Researcher: The target is an HPt domain-containing protein from Candidatus Brocadiales: MKANSNDIANYSEEKAQEENMVFDKNEALEIIEDDEEFLKELAEIFINDAPEQMSEIKEAVYSRNSKDLTSSAHKLKGAVACFGEKAAFKATWKLEIMGRENRLDDVEETYEVLVREAERLVNALREFVRN

The starting nanobody, numbered sequentially along its chain, is: QVQLQESGGGLVQAGGSLRLSCAASGSSSFFFLMGWYRQAPGKQRELVAHSFFFGVTKYADSVKGRFTISRDNAKNTVYLQMNSLKPEDTAVYYCNAGTRDPPGRRYDYWGQGTQVTVSS

Computed backbone of the complex, before any changes:
């Protein structure tokens, strides 16, 4: 089946909407004075560090260590905040509060949301860096 | 409410150094961004330096190698060490901080500014 101009336009628009759901590129550019090359640099640093940051949170969650959860979630929250008010940020914020208040009964559910949304963010940032 | 207070400005000879400080008060807010802008008379305000997560920093080309931004997160304070100052560095320097705490929107705060004057 051959794509036509309407199909191509719809595909491009849908991809842009999906990226905006996890990464607010326009706001991030505004924050850094429209320096796209620097934003790509920030994105690359986050992509490279994300596995270590997620591992620290995982360890805190499964060991029920509220202090480590607070500090590791706080650190990741700082990194994801640059990329917008999206689900990854909200999950890190919620995890930090759960750690700070030592309310860990449902922490695994919030952690699982963070895992999915952090992966989505990383994928969106990889596409951004490639373009 | 967050309030930003700059200090450390003043008059200095070319080639000299100054250290600016900016303390955030009125909140235990998390700041994902702290930084410095400057505005010379008759000119547009321009970025000097930003400090982001993991110690990542961005500098204006005109100050790179001469200025160093740093943070003390325990004190919610950002610093600007300015070395090898030139007359063209003369400006009012403004502290800037950004947060998303509480969630829902981005909050940008600005200090009142501190004058830096570099004489030849």
């Amino acid at each position: 089946m051959k794509a036509n101009s309407n199909d191509i336009a719809n595909y491009s628009e849908e991809k842009a909407q999906e990226e905006n759901m996890v990464f607010d590129k326009n706001e991030a550019l505004e924050i850094i004075e429209d320096d796209e090359e620097f934003l790509k640099e920030l994105a690359e640093i986050f992509i490279n560090d994300a596995p270590e940051q997620m591992s620290e949170i995982k360890e805190a969650v499964y060991s029920r260590n509220s202090k480590d959860l607070t500090s590791s979630a706080h650190k990741l929250k700082g990194a994801v905040a640059c990329f917008g008010e999206k689900a990854a940020f909200k999950a890190t914020w919620k995890l930090e509060i759960m750690g700070r208040e030592n309310r860990l009964d449902d922490v695994e559910e919030t952690y699982e949301v963070l895992v999915r949304e952090a992966e989505r963010l990383v994928n969106a940032l990889r596409e951004f860096v490639r373009n | 409410q967050v309030q930003l207070q700059e200090s450390g400005g003043g008059l200095v000879q070319a080639g000299g150094s100054l250290r600016l400080s900016c303390a955030a008060s009125g909140s235990s807010s998390f700041f994902f961004l702290m930084g410095w802008y400057r505005q010379a008379p008759g000119k547009q305000r321009e970025l000097v330096a930003h400090s982001f997560f993991f110690g990542v920093t961005k500098y204006a080309d005109s100050v790179k190698g001469r200025f160093t931004i740093s943070r003390d997160n325990a004190k919610n304070t950002v610093y600007l060490q300015m070395n090898s100052l030139k007359p063209e560095d003369t400006a009012v320097y403004y502290c800037n901080a950004g947060t998303r705490d509480p969630p829902g929107r981005r909050y940008d705060y600005w200090g009142q500014g501190t004058q830096v004057t570099v004489s030849s």

Modeller: All structures and binding effects here are computed predictions, not laboratory measurements.

Researcher: What does F30W, in the binder's CDR1, do?

Modeller: Computed binding goes up, and this variant becomes the incumbent. Phe30 lies against the target's His74 and Gly78. Tryptophan keeps His74 and trades Gly78 for Lys77, Ala81, Phe89 and Trp93, so its larger ring probably helps by covering more helical surface. The binder's Asp101 now touches target Trp93 without its hydrogen bond, and binder Pro103 leaves target Phe89.

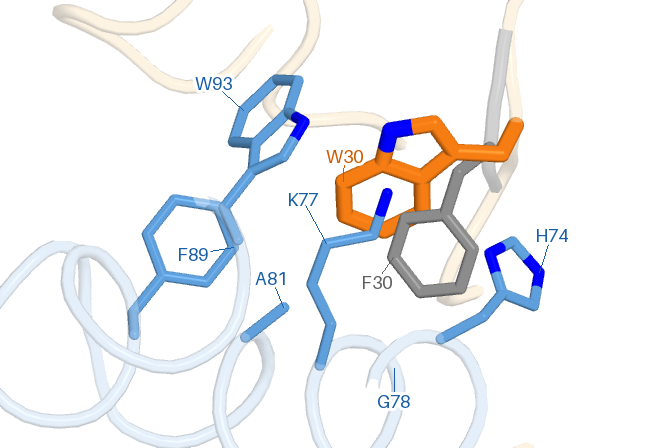
F30W, with the old side chain gray, the new one orange, and target His74, Lys77, Gly78, Ala81, Phe89 and Trp93 blue. Throughout, dashed lines are the polar contacts of just the one model drawn; a bond that most other predictions lack is treated as absent in the text.

Researcher: With Trp30 in place, what about P102E in CDR3?

Modeller: It is predicted to be tolerated, with no clear gain, so the incumbent stays. Proline has no steady target contact, whereas glutamate rests against target Trp93. That may be offset as binder Asp101 loses Trp93 and binder Arg100 comes near the like charge of target Lys86.

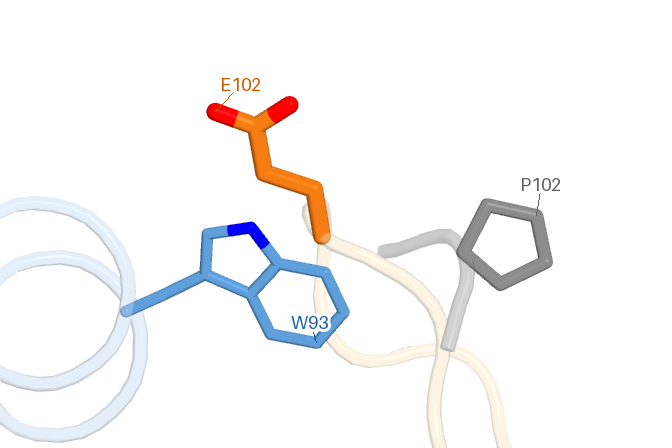
P102E beside target Trp93, with the old binder laid onto the new pose.

Researcher: And R100S, in the same loop?

Modeller: Computed binding goes down sharply. Arg100 forms a salt bridge with target Glu27, hydrogen-bonds to the backbone of Ala81 and lies along Gly84, Glu85 and Phe89. Serine reaches only Glu85, with a hydrogen bond. Arginine's length and charged tip seem to tie these parts of the target together, and the incumbent keeps it.

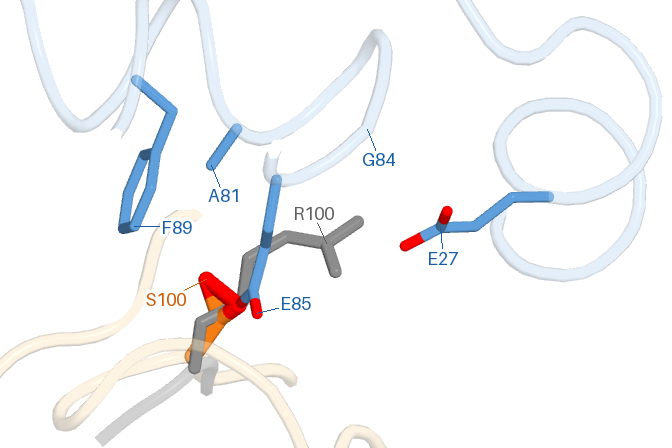
R100S among target Glu27, Ala81, Gly84, Glu85 and Phe89.

Researcher: How does F53E/G98Q/P102E/D108S fare, across CDR2 and CDR3?

Modeller: This variant is expected to be a stronger binder, and all four substitutions pass into the incumbent. Phe53 contacts a hydrophobic target patch of Leu42, Phe46, Ala79, Cys82 and Phe83, while Glu53 instead hydrogen-bonds to target His74. Its neighbours appear to compensate: binder Phe52 gains target Cys82, and binder Phe54 exchanges target Asp49 and Gln53 for Leu42 and Gly78.

In CDR3, Gln98 grazes target Ile31, Glu102 meets target Trp93, and position 108 still has no steady contact. No single substitution can take the credit, and P102E alone changes little.

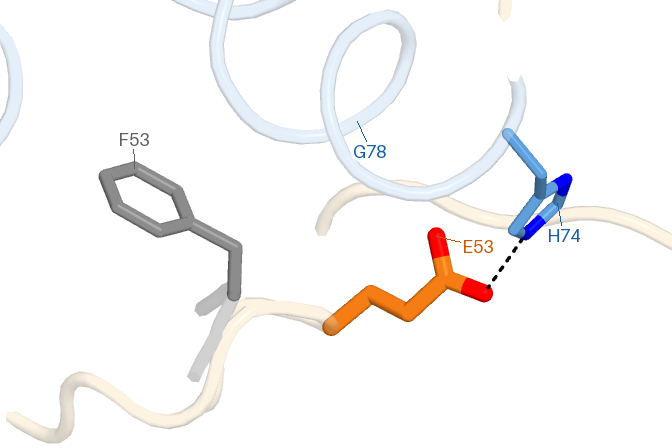
F53E near target His74 and Gly78, with the old binder laid onto the new pose.

Researcher: What happens with W30K/K58I/E102N/G104L, spread over all three CDRs?

Modeller: It is predicted to be severely damaging and is dropped. The binder cannot be placed reliably, so its new contacts are unknown. Removing the Trp30 ring and the salt bridge from binder Lys58 to target Asp35 could both matter, but the four effects cannot be separated.

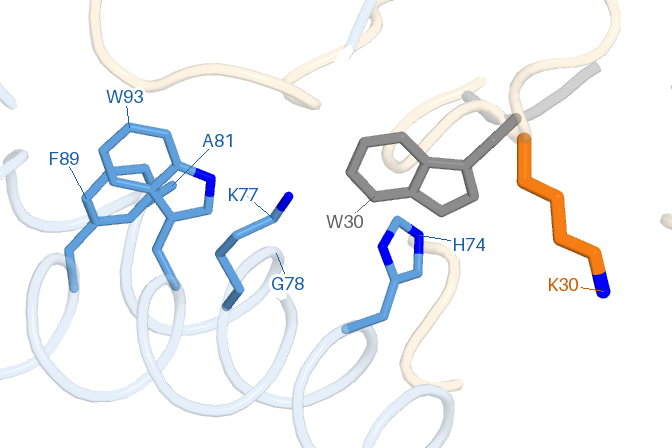
W30K with target His74, Lys77, Ala81, Phe89 and Trp93.

Researcher: What about R105T in CDR3?

Modeller: Computed binding is essentially unchanged, and the incumbent stays. Neither side chain contacts the target steadily, which probably explains why losing the charge matters so little.

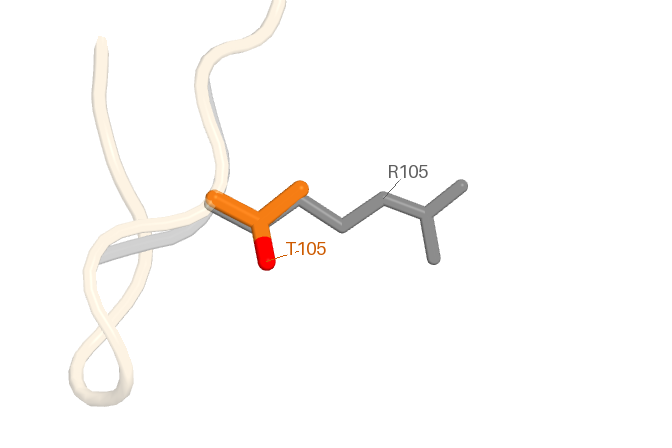
R105T, with no target residue close enough to be drawn.

Researcher: And W30N in CDR1?

Modeller: That is predicted to diminish binding greatly. Asparagine hydrogen-bonds to target His74 but gives up Lys77, Ala81, Phe89 and Trp93, and binder Glu53 fits less closely against that histidine. A small polar group apparently cannot replace the broad ring, so Trp30 stays.

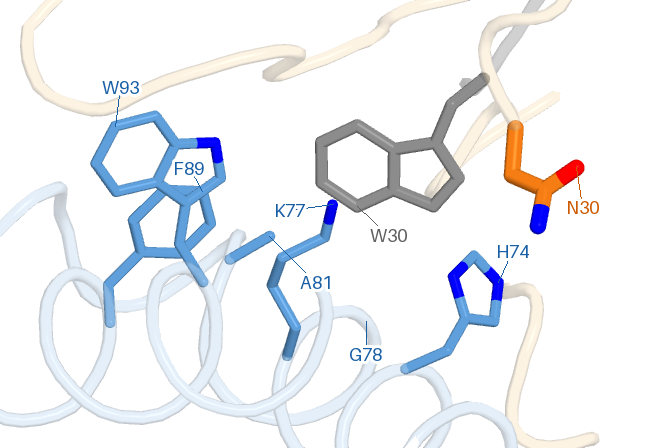
W30N with target His74, Lys77, Ala81, Phe89 and Trp93.

Researcher: What does F52W/R100V/D101L/R106K do to CDR2 and CDR3?

Modeller: The variant is expected to be a much weaker binder and is not kept. The pose shifts, and Trp52 lacks the phenylalanine's contact with target Ile32. Binder Val100 loses the bonds to target Glu27 and Ala81, while binder Leu101 only brushes target Trp93. Lysine at 106 keeps the salt bridge to target Glu27 but loses Glu30 and Ile31. Given R100S, losing Arg100 plausibly contributes.

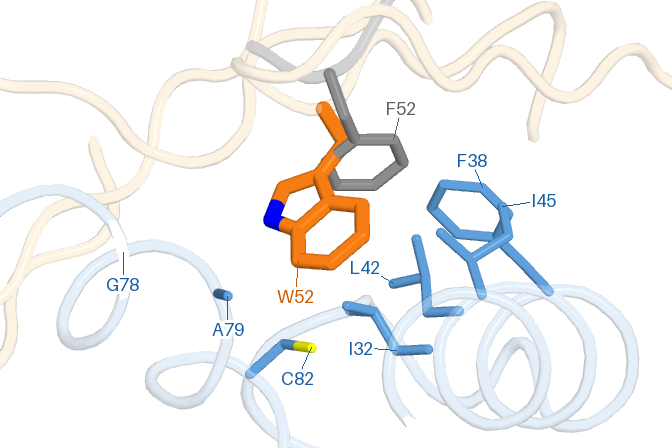
F52W among target Ile32, Phe38, Leu42 and Cys82.

Researcher: How about K58R in CDR2?

Modeller: It is predicted to be tolerated, without displacing the incumbent. Both side chains pair with target Asp35 and touch Phe38. Arginine adds contact with target Ile32, including a backbone hydrogen bond, but binder Phe52 loses that same residue, so the changes may cancel.

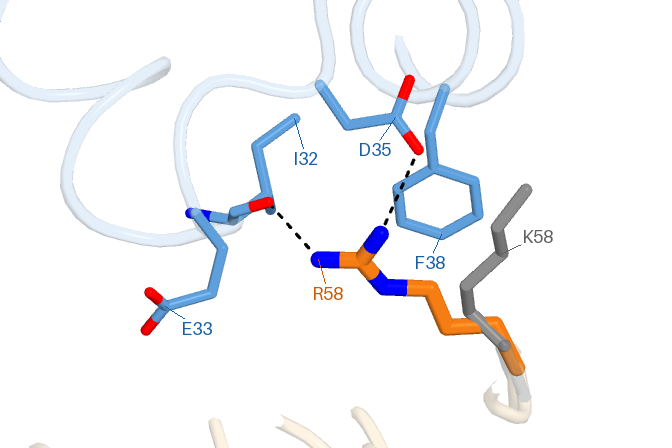
K58R beside target Ile32, Glu33, Asp35 and Phe38.

Researcher: And R106L in CDR3?

Modeller: Computed binding holds about level, and the incumbent keeps arginine. Leucine still lies against target Glu27 and Ile31 but cannot form the salt bridges to Glu27 and Glu30. Meanwhile binder Gln98 gains a hydrogen bond to the backbone of target Ile31. Either that compensates or those salt bridges add little, as is common for pairs exposed to water.

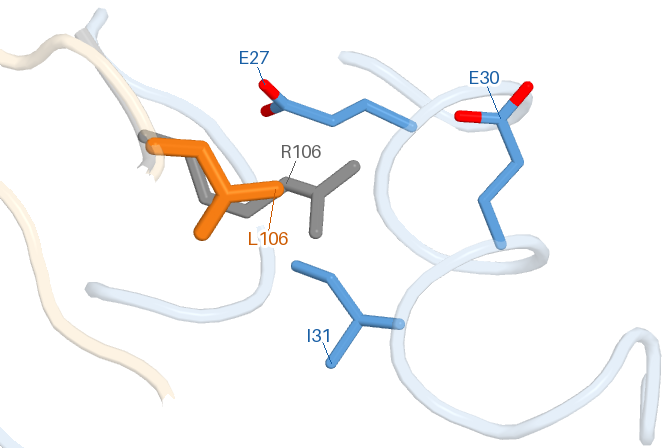
R106L beside target Glu27, Glu30 and Ile31.

Researcher: What comes of F52N/R100K/E102H/G104S, in CDR2 and CDR3?

Modeller: Computed binding goes down steeply, and the variant is set aside. No dependable pose emerges to explain why. It removes binder Phe52 from a hydrophobic target surface and replaces the branched tip of binder Arg100, and either might contribute. Keeping a positive charge at 100 is not enough in this combination.

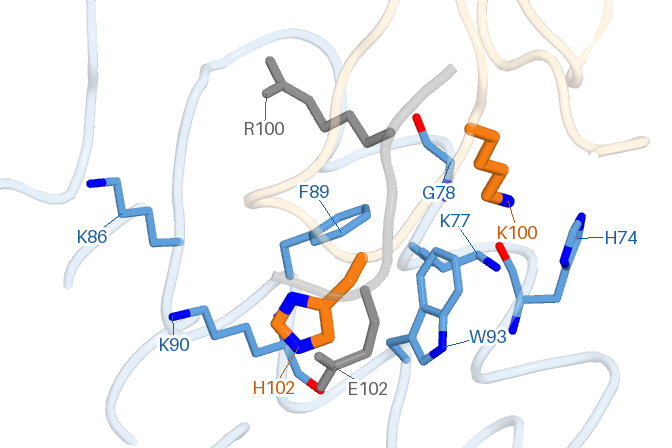
R100K/E102H laid onto the earlier design's pose, with target residues including Lys86, Phe89, Lys90 and Trp93.

Researcher: What about W30Y in CDR1?

Modeller: It is predicted to diminish binding, so tryptophan remains. Tyrosine touches only target His74 and Gly78, just as the original phenylalanine does. An aromatic ring alone seems insufficient without the reach toward target Phe89 and Trp93.

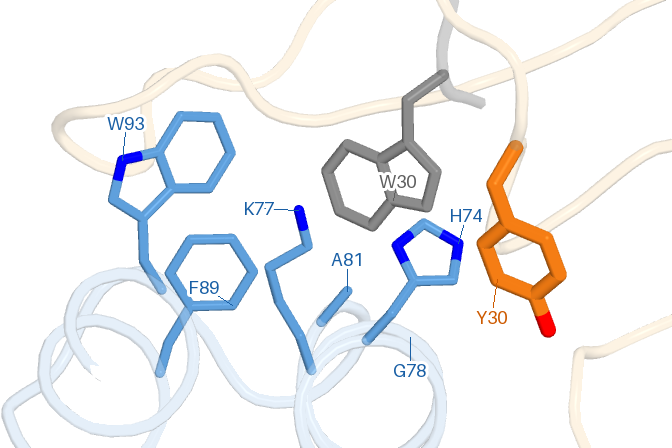
W30Y with target His74, Gly78, Phe89 and Trp93.

Researcher: And W30Q/T57V/Q98V/R100W, across the three CDRs?

Modeller: This set is predicted to be highly damaging and is not carried forward. Gln30 retains only a faint contact with target His74. Binder Val57 skims target Phe38 as threonine does, and binder Val98 loses the light touch on target Ile31. Tryptophan at 100 covers target Ala81, Glu85, Phe89 and Trp93 and hydrogen-bonds to Glu85, but forfeits arginine's bonds to Glu27 and Ala81. The single substitutions at 30 and 100 suggest that both positions contribute.

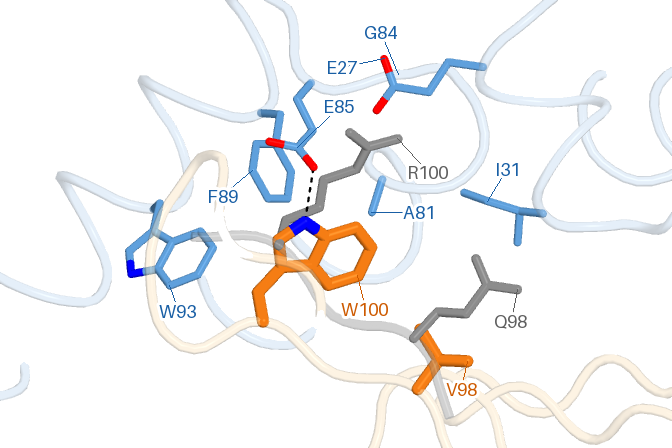
R100W/Q98V among target Glu27, Ile31, Ala81, Glu85, Phe89 and Trp93.

Researcher: How does F52M/V56Y/Q98F/R106H fare, in CDR2 and CDR3?

Modeller: It is expected to be a far weaker binder, so the incumbent stays. Met52 keeps only target Leu42, and tyrosine at 56 swaps target Phe38 and Leu42 for Ile45. Binder Phe98 settles against target Ile31, but binder His106 hardly reaches target Glu27. The pose also shifts: binder Trp30 loses target Phe89 and Trp93, and framework Tyr37 loses its hydrogen bond to target Glu33. The cost may therefore extend beyond the substituted positions.

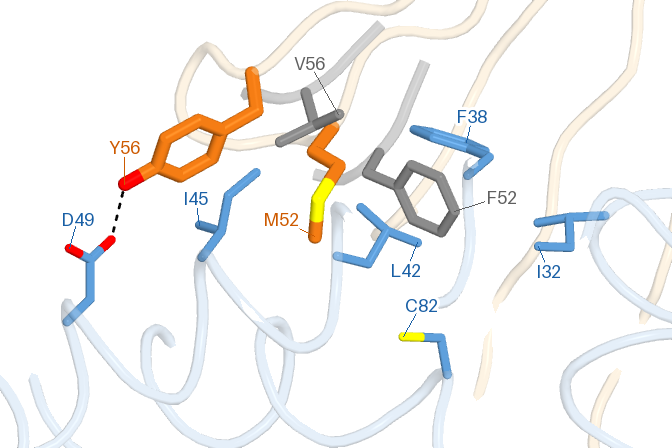
V56Y/F52M among target Ile32, Phe38, Leu42, Ile45 and Cys82.

Researcher: What does F32Y in CDR1 do?

Modeller: Computed binding goes down, and phenylalanine is retained. Phe32 sits against target Ile31, Ala81 and Cys82, whereas tyrosine keeps only Ile31. Its hydroxyl probably suits this nonpolar spot poorly. Binder Arg100 gains a salt bridge to target Glu85 but leaves Phe89, and binder Arg106 loses target Ile31.

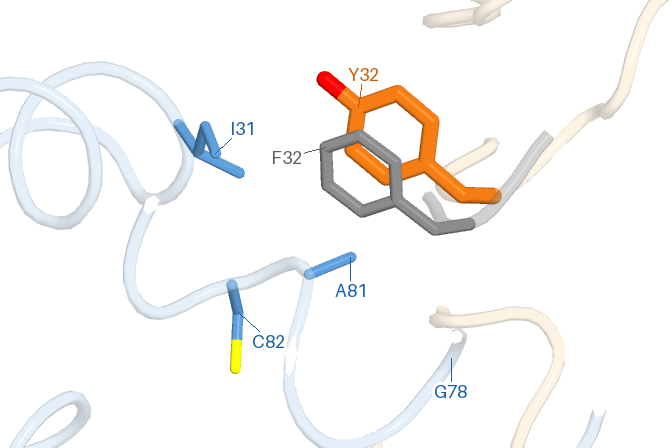
F32Y beside target Ile31, Gly78, Ala81 and Cys82.

Researcher: Which design is best overall?

Modeller: The incumbent carrying F30W/F53E/G98Q/P102E/D108S, which is expected to be a much stronger binder than the start and has a confidently predicted interface. Its sequence is: QVQLQESGGGLVQAGGSLRLSCAASGSSSWFFLMGWYRQAPGKQRELVAHSFEFGVTKYADSVKGRFTISRDNAKNTVYLQMNSLKPEDTAVYYCNAQTRDEPGRRYSYWGQGTQVTVSS

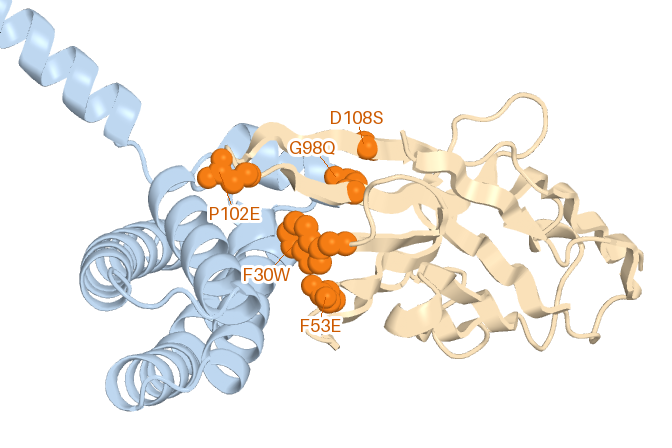
The final complex, with the target pale blue, the binder pale orange and side chains that differ from the start as orange spheres.

Researcher: What does this target want from a binder?

Modeller: The predictions favor tryptophan at binder position 30, spanning target His74 to Trp93, and arginine at 100, linking target Glu27 with the Ala81 backbone. They prefer phenylalanine to tyrosine at 32. Single substitutions support all three choices.

Less directly, they favor hydrophobic Phe52, Phe54 and Val56 in CDR2 over the target surface around Leu42. Binder Glu53, bonded to target His74, is supported only together with Gln98, Glu102 and Ser108. Framework Tyr37 bonds to target Glu33 but is never varied. Binder position 58 accepts lysine or arginine opposite target Asp35, while 105 tolerates threonine and 106 leucine.

The predictions argue against smaller or more polar residues at 30, serine at 100, a hydroxyl at 32, and combinations that replace Trp30, Phe52 or Arg100.